Side-chain chemistry in a nanobody designed against a peptidylprolyl isomerase

The target was a peptidylprolyl isomerase, or possibly one domain of it, from a protostome animal. Such enzymes speed the cis-trans interconversion of peptide bonds preceding proline.

Target sequence: MGVEVETICAGDGSTFPKTGQTVSVHYTGTLTNGTKFDSSRDRGKPFKFRIGKGEVIKGWDVGVAQMSVGQRAKLTCSPDFAYGSRGHPGVIPPNATLIFDVELLGLE

Starting nanobody (VHH): QVQLQESGGGLVQPGGSLRLSCAASGTYDIYGIMGWYRQAPGKERELVASINSYGRAYYAESVEGRFTISRDNVKNTLYLQMNSLKPEDTAMYYCRDLMRLSWGQGTQVTVSS

A model of the two together, with the target as the first chain:
């Protein structure tokens, strides 16, 4: 249970997000059956959030904090680190494990 | 911080209409999966309507055909048009990005005669 971080492409190995920093990512989110539910790459605009502040699902706060700038990783988020038993009707089923292909583009 | 601000609530008679607005400020946007939620007294928050990145909308059964979610990317604003309002629609209404978990103050909608 939690988040697994599997490196796709290495980052710089030294510049890691600190709690409260604004991070900039590209992501593609899929269900375990491969269905894409969202992607910042399709919009062509990076997604920004303050890390470690509960602004995003726990899997991202924990998982992205383990990434260095430039890293691309697969984050596999258990339901309790994502949207839990409620999900998001029409998009995320109840008790769904979510897979995110995340690239950490930069910090502010 | 990212802020979403709901407005447009009020007191209306059954059968009436209201248009809620949700304005995003700062460098963040509302182009992802967005939703309108509501919470009646003593109840849990529930999703009322959502719109995905491609403009496809989902509605809770209780509001389908009466509510319309929409988005204005130039104004960075999400809307909920609420028609044929019923007393059961009385609640505090909130907007939220699916990918962002913080809640605003909400806007109160009260439907009573």
């Amino acid at each position: 249970m939690g988040v697994e971080v599997e490196t796709i492409c290495a980052g710089d190995g030294s510049t890691f997000p600190k709690t409260g920093q604004t991070v900039s990512v590209h992501y593609t989110g899929t269900l375990t059956n491969g269905t894409k539910f969202d992607s910042s790459r399709d919009r062509g605009k990076p997604f920004k959030f303050r890390i470690g502040k509960g602004e995003v699902i726990k899997g991202w706060d924990v998982g992205v904090a383990q990434m260095s700038v430039g890293q691309r990783a697969k984050l596999t988020c258990s339901p309790d680190f994502a949207y839990g038993s409620r999900g998001h009707p029409g998009v995320i089923p109840p008790n769904a494990t979510l897979i995110f292909d995340v690239e950490l583009l930069g910090l502010e | 911080q990212v802020q979403l601000q709901e407005s447009g609530g009020g007191l209306v008679q059954p059968g009436g209409s209201l248009r809620l607005s949700c304005a995003a400020s700062g460098t963040y946007d509302i182009y992802g999966i967005m939703g309108w939620y509501r919470q009646a007294p003593g109840k849990e928050r529930e999703l009322v309507a959502s719109i995905n990145s491609y403009g496809r909308a989902y509605y809770a059964e209780s509001v389908e055909g009466r509510f319309t979610i929409s988005r204005d990317n130039v104004k960075n604003t999400l809307y909920l048009q609420m028609n044929s309002l019923k007393p059961e629609d009385t609640a505090m209404y909130y907007c939220r990005d699916l990918m962002r978990l913080s809640w605003g103050q909400g806007t109160q909608v009260t439907v009573s005669s």

The target's site combined a hydrophobic pocket around Tyr27, Phe47, Val56 and Trp60, a charge-rich stretch from Lys36 to Lys48, and a loop from Tyr83 to Ile92 bearing His88. The binder's CDR3 faced the pocket, CDR1 and CDR2 met the charged stretch, and framework and CDR residues shared the loop. Numbering runs sequentially along each chain and follows no antibody scheme.

All structures and binding changes here came from a computational model, and none was observed experimentally. Each variant carried replacements in the binder and was compared with the current lead, initially the starting design.

The variant with Tyr54→Ile and Arg100→Lys was predicted to bind less strongly, and was set aside. In CDR2, Tyr54 had hydrogen-bonded to the target's Asp42, whereas isoleucine made no lasting contact. In CDR3, Lys100 preserved arginine's contact with target Phe47 and its hydrogen bond to the Lys48 backbone, and also reached Phe49. The decline could not be assigned to either replacement alone.

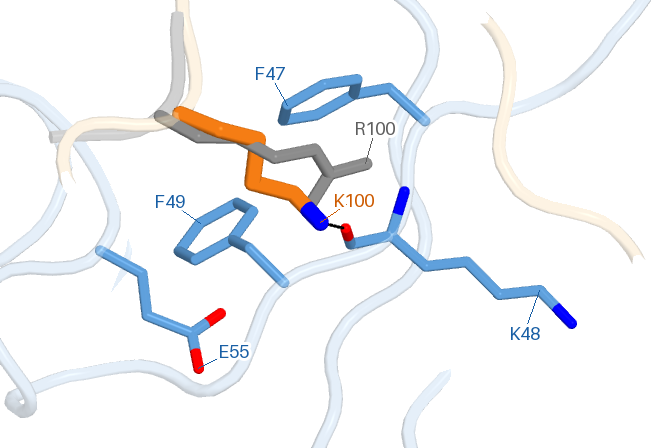
Arg100→Lys beside target Phe47, Lys48, Phe49 and Glu55, with the old side chain gray, the new one orange and target residues blue. These views use one predicted model apiece and draw its polar contacts as dashes; the text goes by what most predictions agree on, which may be fewer bonds.

Set against the current lead, Tyr54→Glu was equivalent in predicted binding, so the lead stood. Glutamate also gave up the hydrogen bond to target Asp42 and found no steady partner. That bond was apparently dispensable, perhaps because water can satisfy exposed polar groups about as well.

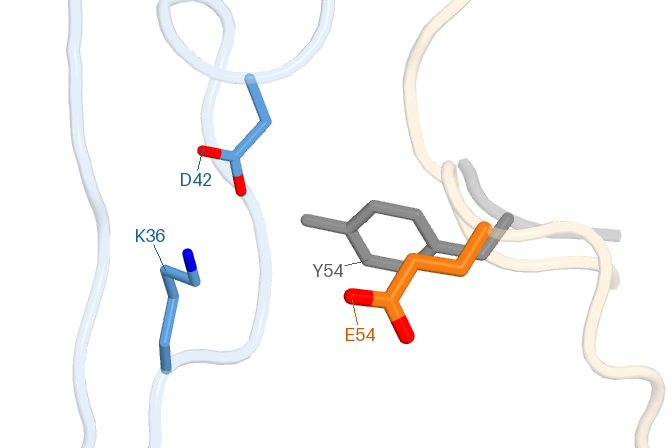
Tyr54→Glu with target Lys36 and Asp42.

Leu101→Gly was expected to make the binder inferior to the current lead, and was dropped. This CDR3 leucine had rested against the target's Glu55, Val56 and Ile57. Glycine kept the backbone hydrogen bond with Glu55 but had no side chain to cover the nonpolar surface. The lost packing likely mattered more than a contact gained between binder Tyr37 and target His88.

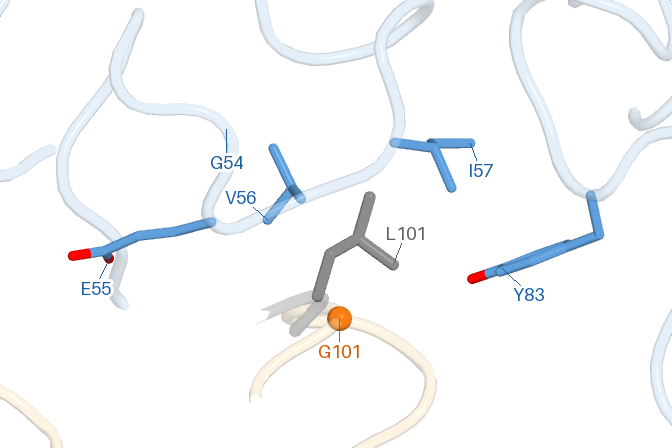
Leu101→Gly with target Glu55, Val56, Ile57 and Tyr83.

The Tyr28→Glu variant was predicted to bind more strongly and became the current lead. The CDR1 tyrosine had made no persistent contact, and glutamate only grazed the target's Lys45. So light a touch explained little, although a negative charge plausibly suited this lysine-bearing edge, since electrostatic attraction does not require close packing.

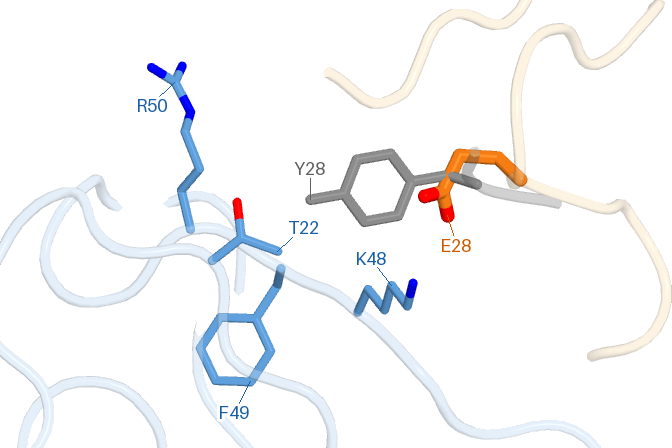
Tyr28→Glu with target Thr22, Lys48, Phe49 and Arg50.

Compared with that lead, Tyr54→Glu together with Arg100→His gave stronger computed binding, and both were carried forward. Glu54 exchanged the hydrogen bond to target Asp42 for a potentially repulsive approach, while His100 retained arginine's contacts with target Phe47 and the Lys48 backbone. Binder Tyr31 gained a hydrogen bond to target Lys45, and the backbone of binder Ile33 bonded to Asp38, though Ile33 lost some packing and binder Glu44 lost its salt bridge to target Arg86. Because Tyr54→Glu alone had been neutral in the starting design, histidine or the combination may have been responsible.

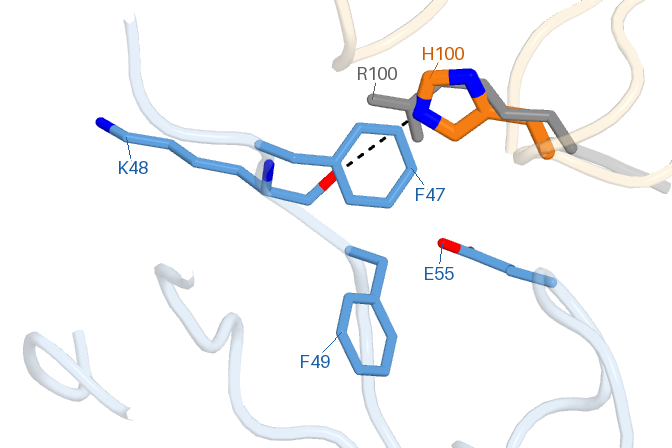
Arg100→His with target Phe47, Lys48, Phe49 and Glu55.

Gly35→Gln, in the model, made the binder far inferior to the current lead, and was discarded. The CDR1 glycine had just brushed the target's His88, and glutamine brushed both His88 and Val91. Binder Tyr37 and Leu47 lost their packing against His88, however, and binder Ser50 lost its hydrogen bond to it. Glycine probably left room for the histidine to settle among these neighbors.

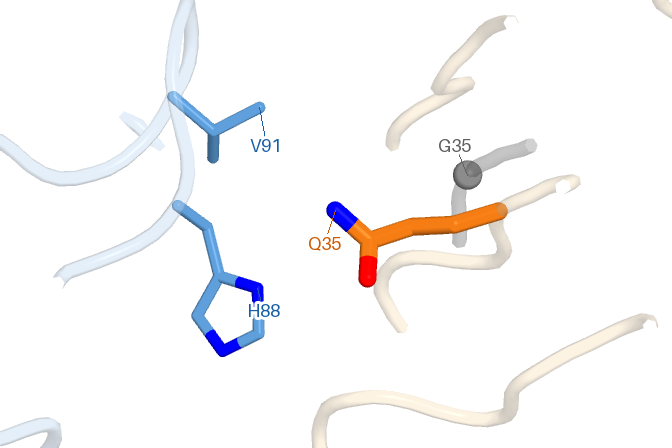
Gly35→Gln with target His88 and Val91.

The Glu54→Arg variant was predicted to bind much less strongly, and the lead kept glutamate. The replacement traded one like-charge pairing, with target Asp42, for another, with target Lys36. The pose also shifted, breaking hydrogen bonds from binder Tyr31, Ile33 and Ser50 to target Lys45, Asp38 and His88, respectively. Reversing a charge to suit one neighbor had apparently created a worse conflict with another.

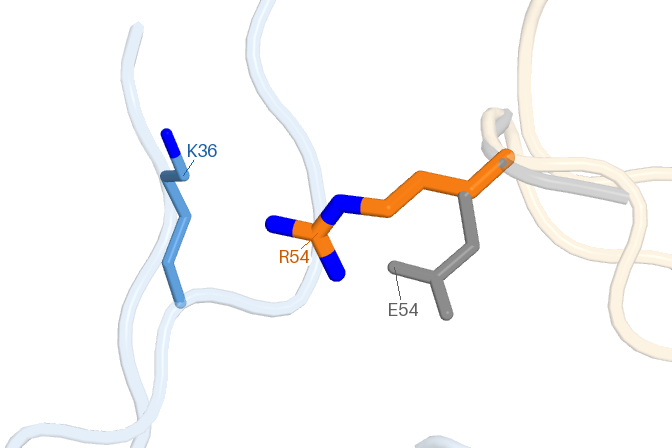
Glu54→Arg near target Lys36, with the old binder laid onto the new pose.

Relative to the current lead, Gly35→Arg with Leu98→Asn was far weaker in the calculation, and was rejected. Gly35 had lain at the edge of target His88, while Leu98 in CDR3 had nestled against Tyr83 and His88 and bonded to Tyr83 through its backbone. No reliable pose emerged, so new contacts could not be read. Crowding at position 35 would fit the glutamine result, but losing a hydrophobic leucine might also have contributed.

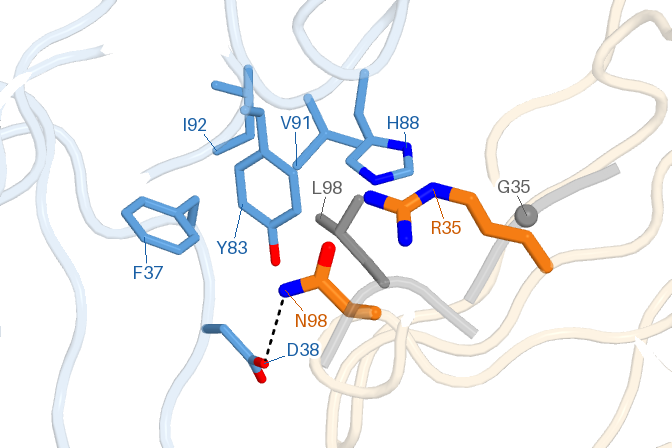
Gly35→Arg and Leu98→Asn with target residues including Tyr83, His88, Val91 and Ile92.

Glu54→Asn and His100→Gln together were expected to leave the binder far inferior to the current lead, and neither was kept. Asn54 avoided the like charge of target Asp42 but made no stable contact. Gln100 only skimmed target Phe47 and Glu55, giving up histidine's packing and its hydrogen bond to the Lys48 backbone. Binder Ile33 also lost its bond to target Asp38. Either the missing charge or the looser fit could have been costly.

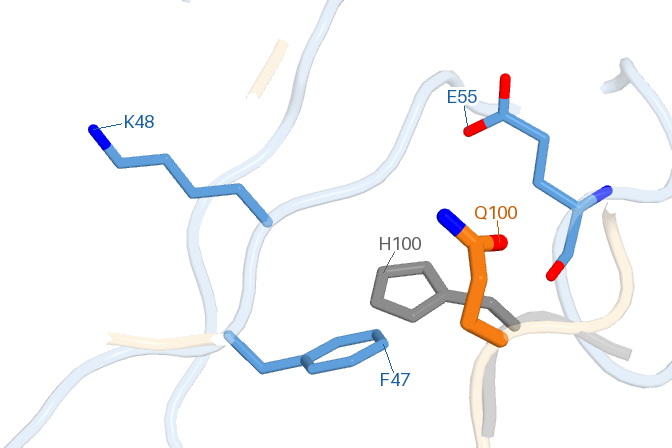
His100→Gln with target Phe47, Lys48 and Glu55.

The Ala57→Leu variant was predicted to bind more strongly and took over as the current lead. Neither side chain at this CDR2 position touched the target consistently. Elsewhere, binder Ile33 gained contact with target His88, but binder His100 lost its bond to the Lys48 backbone, and binder Arg45 and Arg96 approached the similarly charged target Arg86. These mixed changes did not explain the gain, which may have been an indirect effect on loop shape.

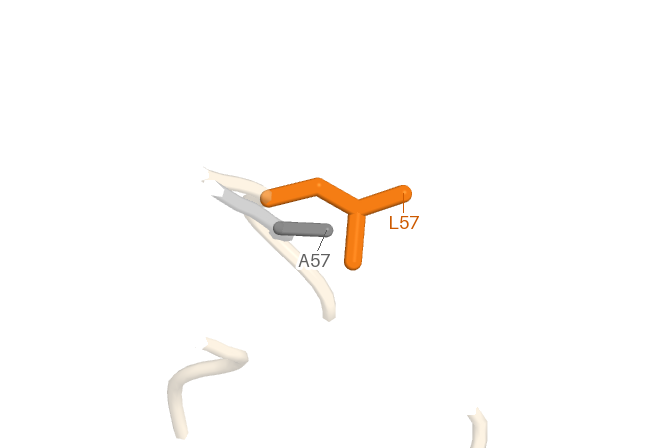
Ala57→Leu, with no target residue close enough to be drawn.

Against the new lead, Tyr58→Ser was weaker in predicted binding, and tyrosine stayed. Its CDR2 ring had lain across the target's Gly90 and Val91, which serine scarcely reached. A broad ring can cover an exposed stretch of loop, and new contacts from binder Leu47 to target Pro89 and from binder Arg56 to the target's Lys36 backbone apparently failed to compensate.

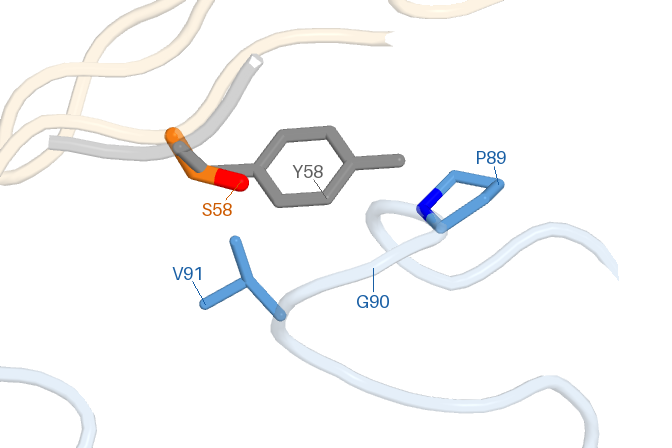
Tyr58→Ser with target Pro89, Gly90 and Val91.

Ser53→Glu made the modelled binder far inferior to the current lead, and was not retained. In the lead, this CDR2 serine hydrogen-bonded to the target's Asp38, Arg43 and Ser39 backbone. Glutamate formed a salt bridge with Arg43, but lost that network and brought its charge close to Asp38 and Asp42. A small hydroxyl group, able to both donate and accept hydrogen bonds, seemed better suited to this cluster of mixed charges.

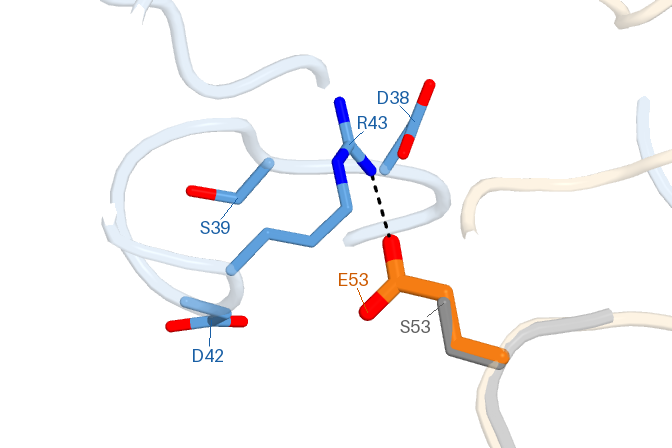
Ser53→Glu with target Asp38, Ser39, Asp42 and Arg43, the old binder laid onto the new pose.

The Tyr31→Asp variant was predicted to bind about as strongly, leaving the lead unchanged. In CDR1, tyrosine had leaned on the target's Arg43 and Lys45 and hydrogen-bonded to the lysine. Aspartate formed salt bridges with both, stayed against Arg43 and bonded to it through the backbone. Charge pairing and aromatic packing appeared to be comparable ways of engaging this basic patch.

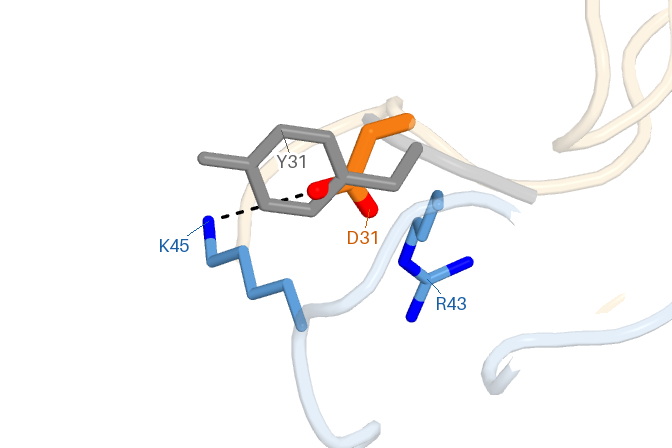
Tyr31→Asp with target Arg43 and Lys45.

Next to the current lead, Tyr31→Glu with Leu98→Met showed weaker computed binding, and was passed over. Glu31 touched target Arg43 but lost Lys45 and formed none of aspartate's salt bridges. Met98 reproduced leucine's contacts with target Tyr83 and His88, although binder Arg96 lost a hydrogen bond to the target's Gly87 backbone and binder Trp103 came away from Arg86. Glutamate's extra length may have misplaced its charge, but the replacements were not tested separately.

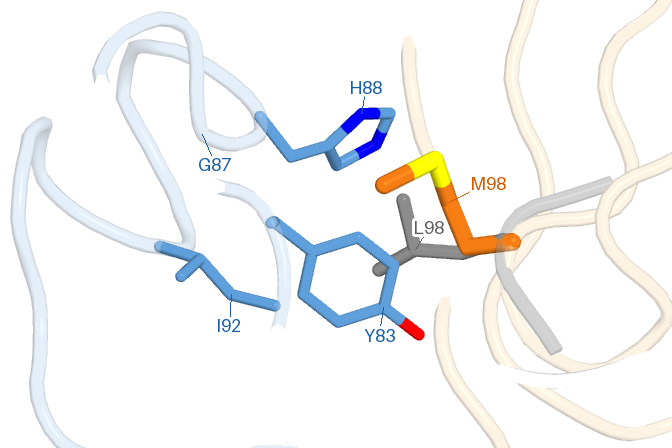
Leu98→Met with target Tyr83, Gly87, His88 and Ile92.

Arg56→Lys was expected to put the binder on par with the current lead, and was not adopted. The CDR2 arginine had only glanced off target Lys36, and lysine made no regular contact. Keeping the same charge at so peripheral a position presumably disturbed little.

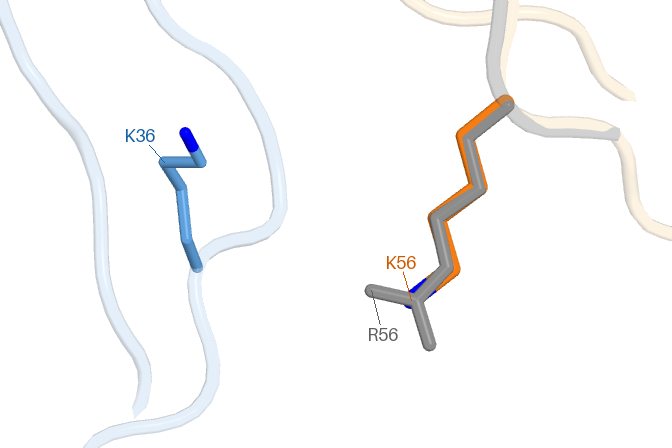
Arg56→Lys near target Lys36.

The Met99→Lys variant was predicted to bind far less strongly, and methionine remained. This CDR3 residue had occupied the pocket lined by the target's Tyr27, Phe47 and Trp60. With lysine, the model found no dependable pose. The side chains are similar in length and flexibility, so the likely difficulty was stripping water from a charged group to bury it among aromatic rings.

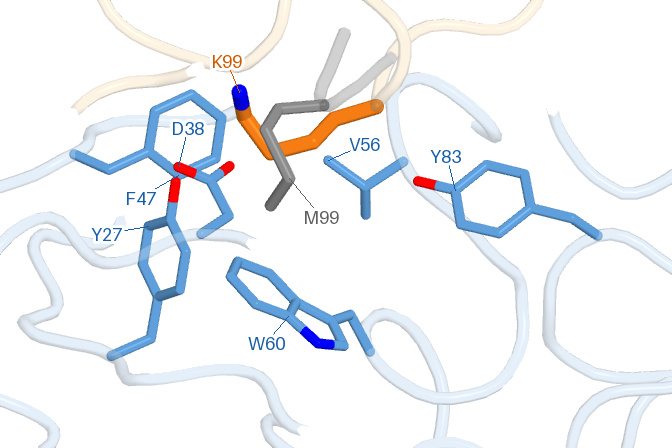
Met99→Lys with target residues including Tyr27, Phe47, Val56 and Trp60.

Weighed against the current lead, Ser50→Phe was far weaker in predicted binding, and was left behind. The CDR2 serine had sat against target His88 and hydrogen-bonded to it. Phenylalanine contacted target Val91 instead, and binder Ile33 and Leu47 also lost their hold on His88. As at position 35, added bulk seemed to disrupt the histidine's seat.

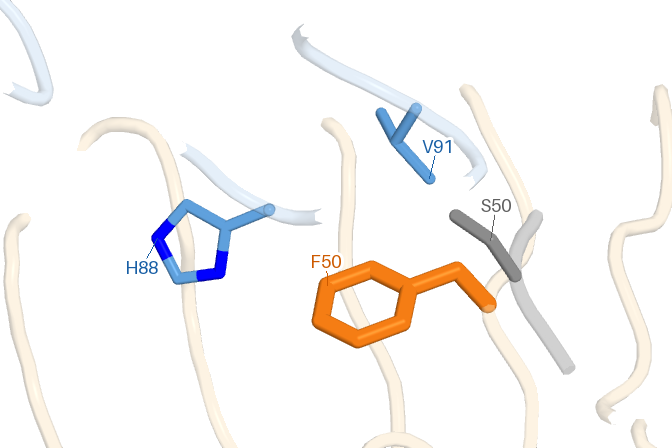
Ser50→Phe with target His88 and Val91.

The best design overall carried Tyr28→Glu, Tyr54→Glu, Ala57→Leu and Arg100→His. It was predicted to bind far better than the start, with a confidently modelled interface.

Final sequence: QVQLQESGGGLVQPGGSLRLSCAASGTEDIYGIMGWYRQAPGKERELVASINSEGRLYYAESVEGRFTISRDNVKNTLYLQMNSLKPEDTAMYYCRDLMHLSWGQGTQVTVSS

In this complex, binder Glu28, Asp29 and Glu54 formed salt bridges with target Lys48, Lys45 and Lys36, respectively. Some like charges remained close: binder Glu54 to target Asp42, and binder Arg45 and Arg96 to target Arg86.

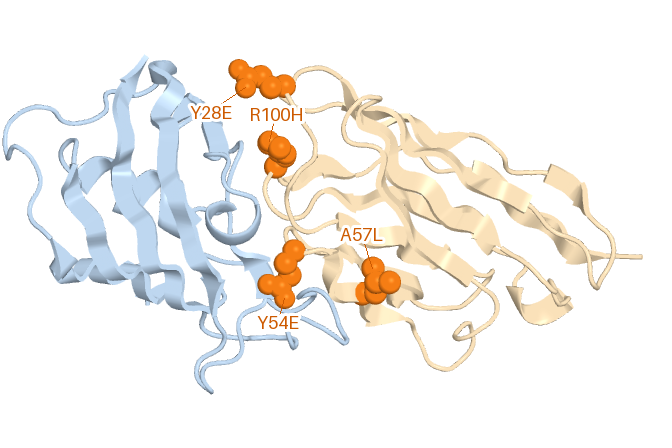
The whole final complex, with the target pale blue, the binder pale orange and side chains that differ from the start shown as orange spheres.

Taken together, the predictions favored hydrophobic CDR3 side chains in and around the target's pocket: Met99 among the aromatic rings, Leu101 against Val56 and Ile57 and, less certainly, Leu98 against Tyr83. Around target His88 they favored the binder's small Gly35 and Ser50, flanked by Tyr37 and Leu47, with the ring of Tyr58 covering target Gly90 and Val91.

Along the target's charged stretch, the model preferred a small hydrogen-bonding serine at binder position 53, glutamate at 28, and either tyrosine or aspartate at 31. Glu54 and His100 were favored as a pair, and Leu57 helped for reasons the contacts left unclear. The changes to avoid, by these predictions, were a buried charge at 99, bulk at 35 or 50, glutamate at 53, arginine at 54, and shrinking the side chains at 58 or 101.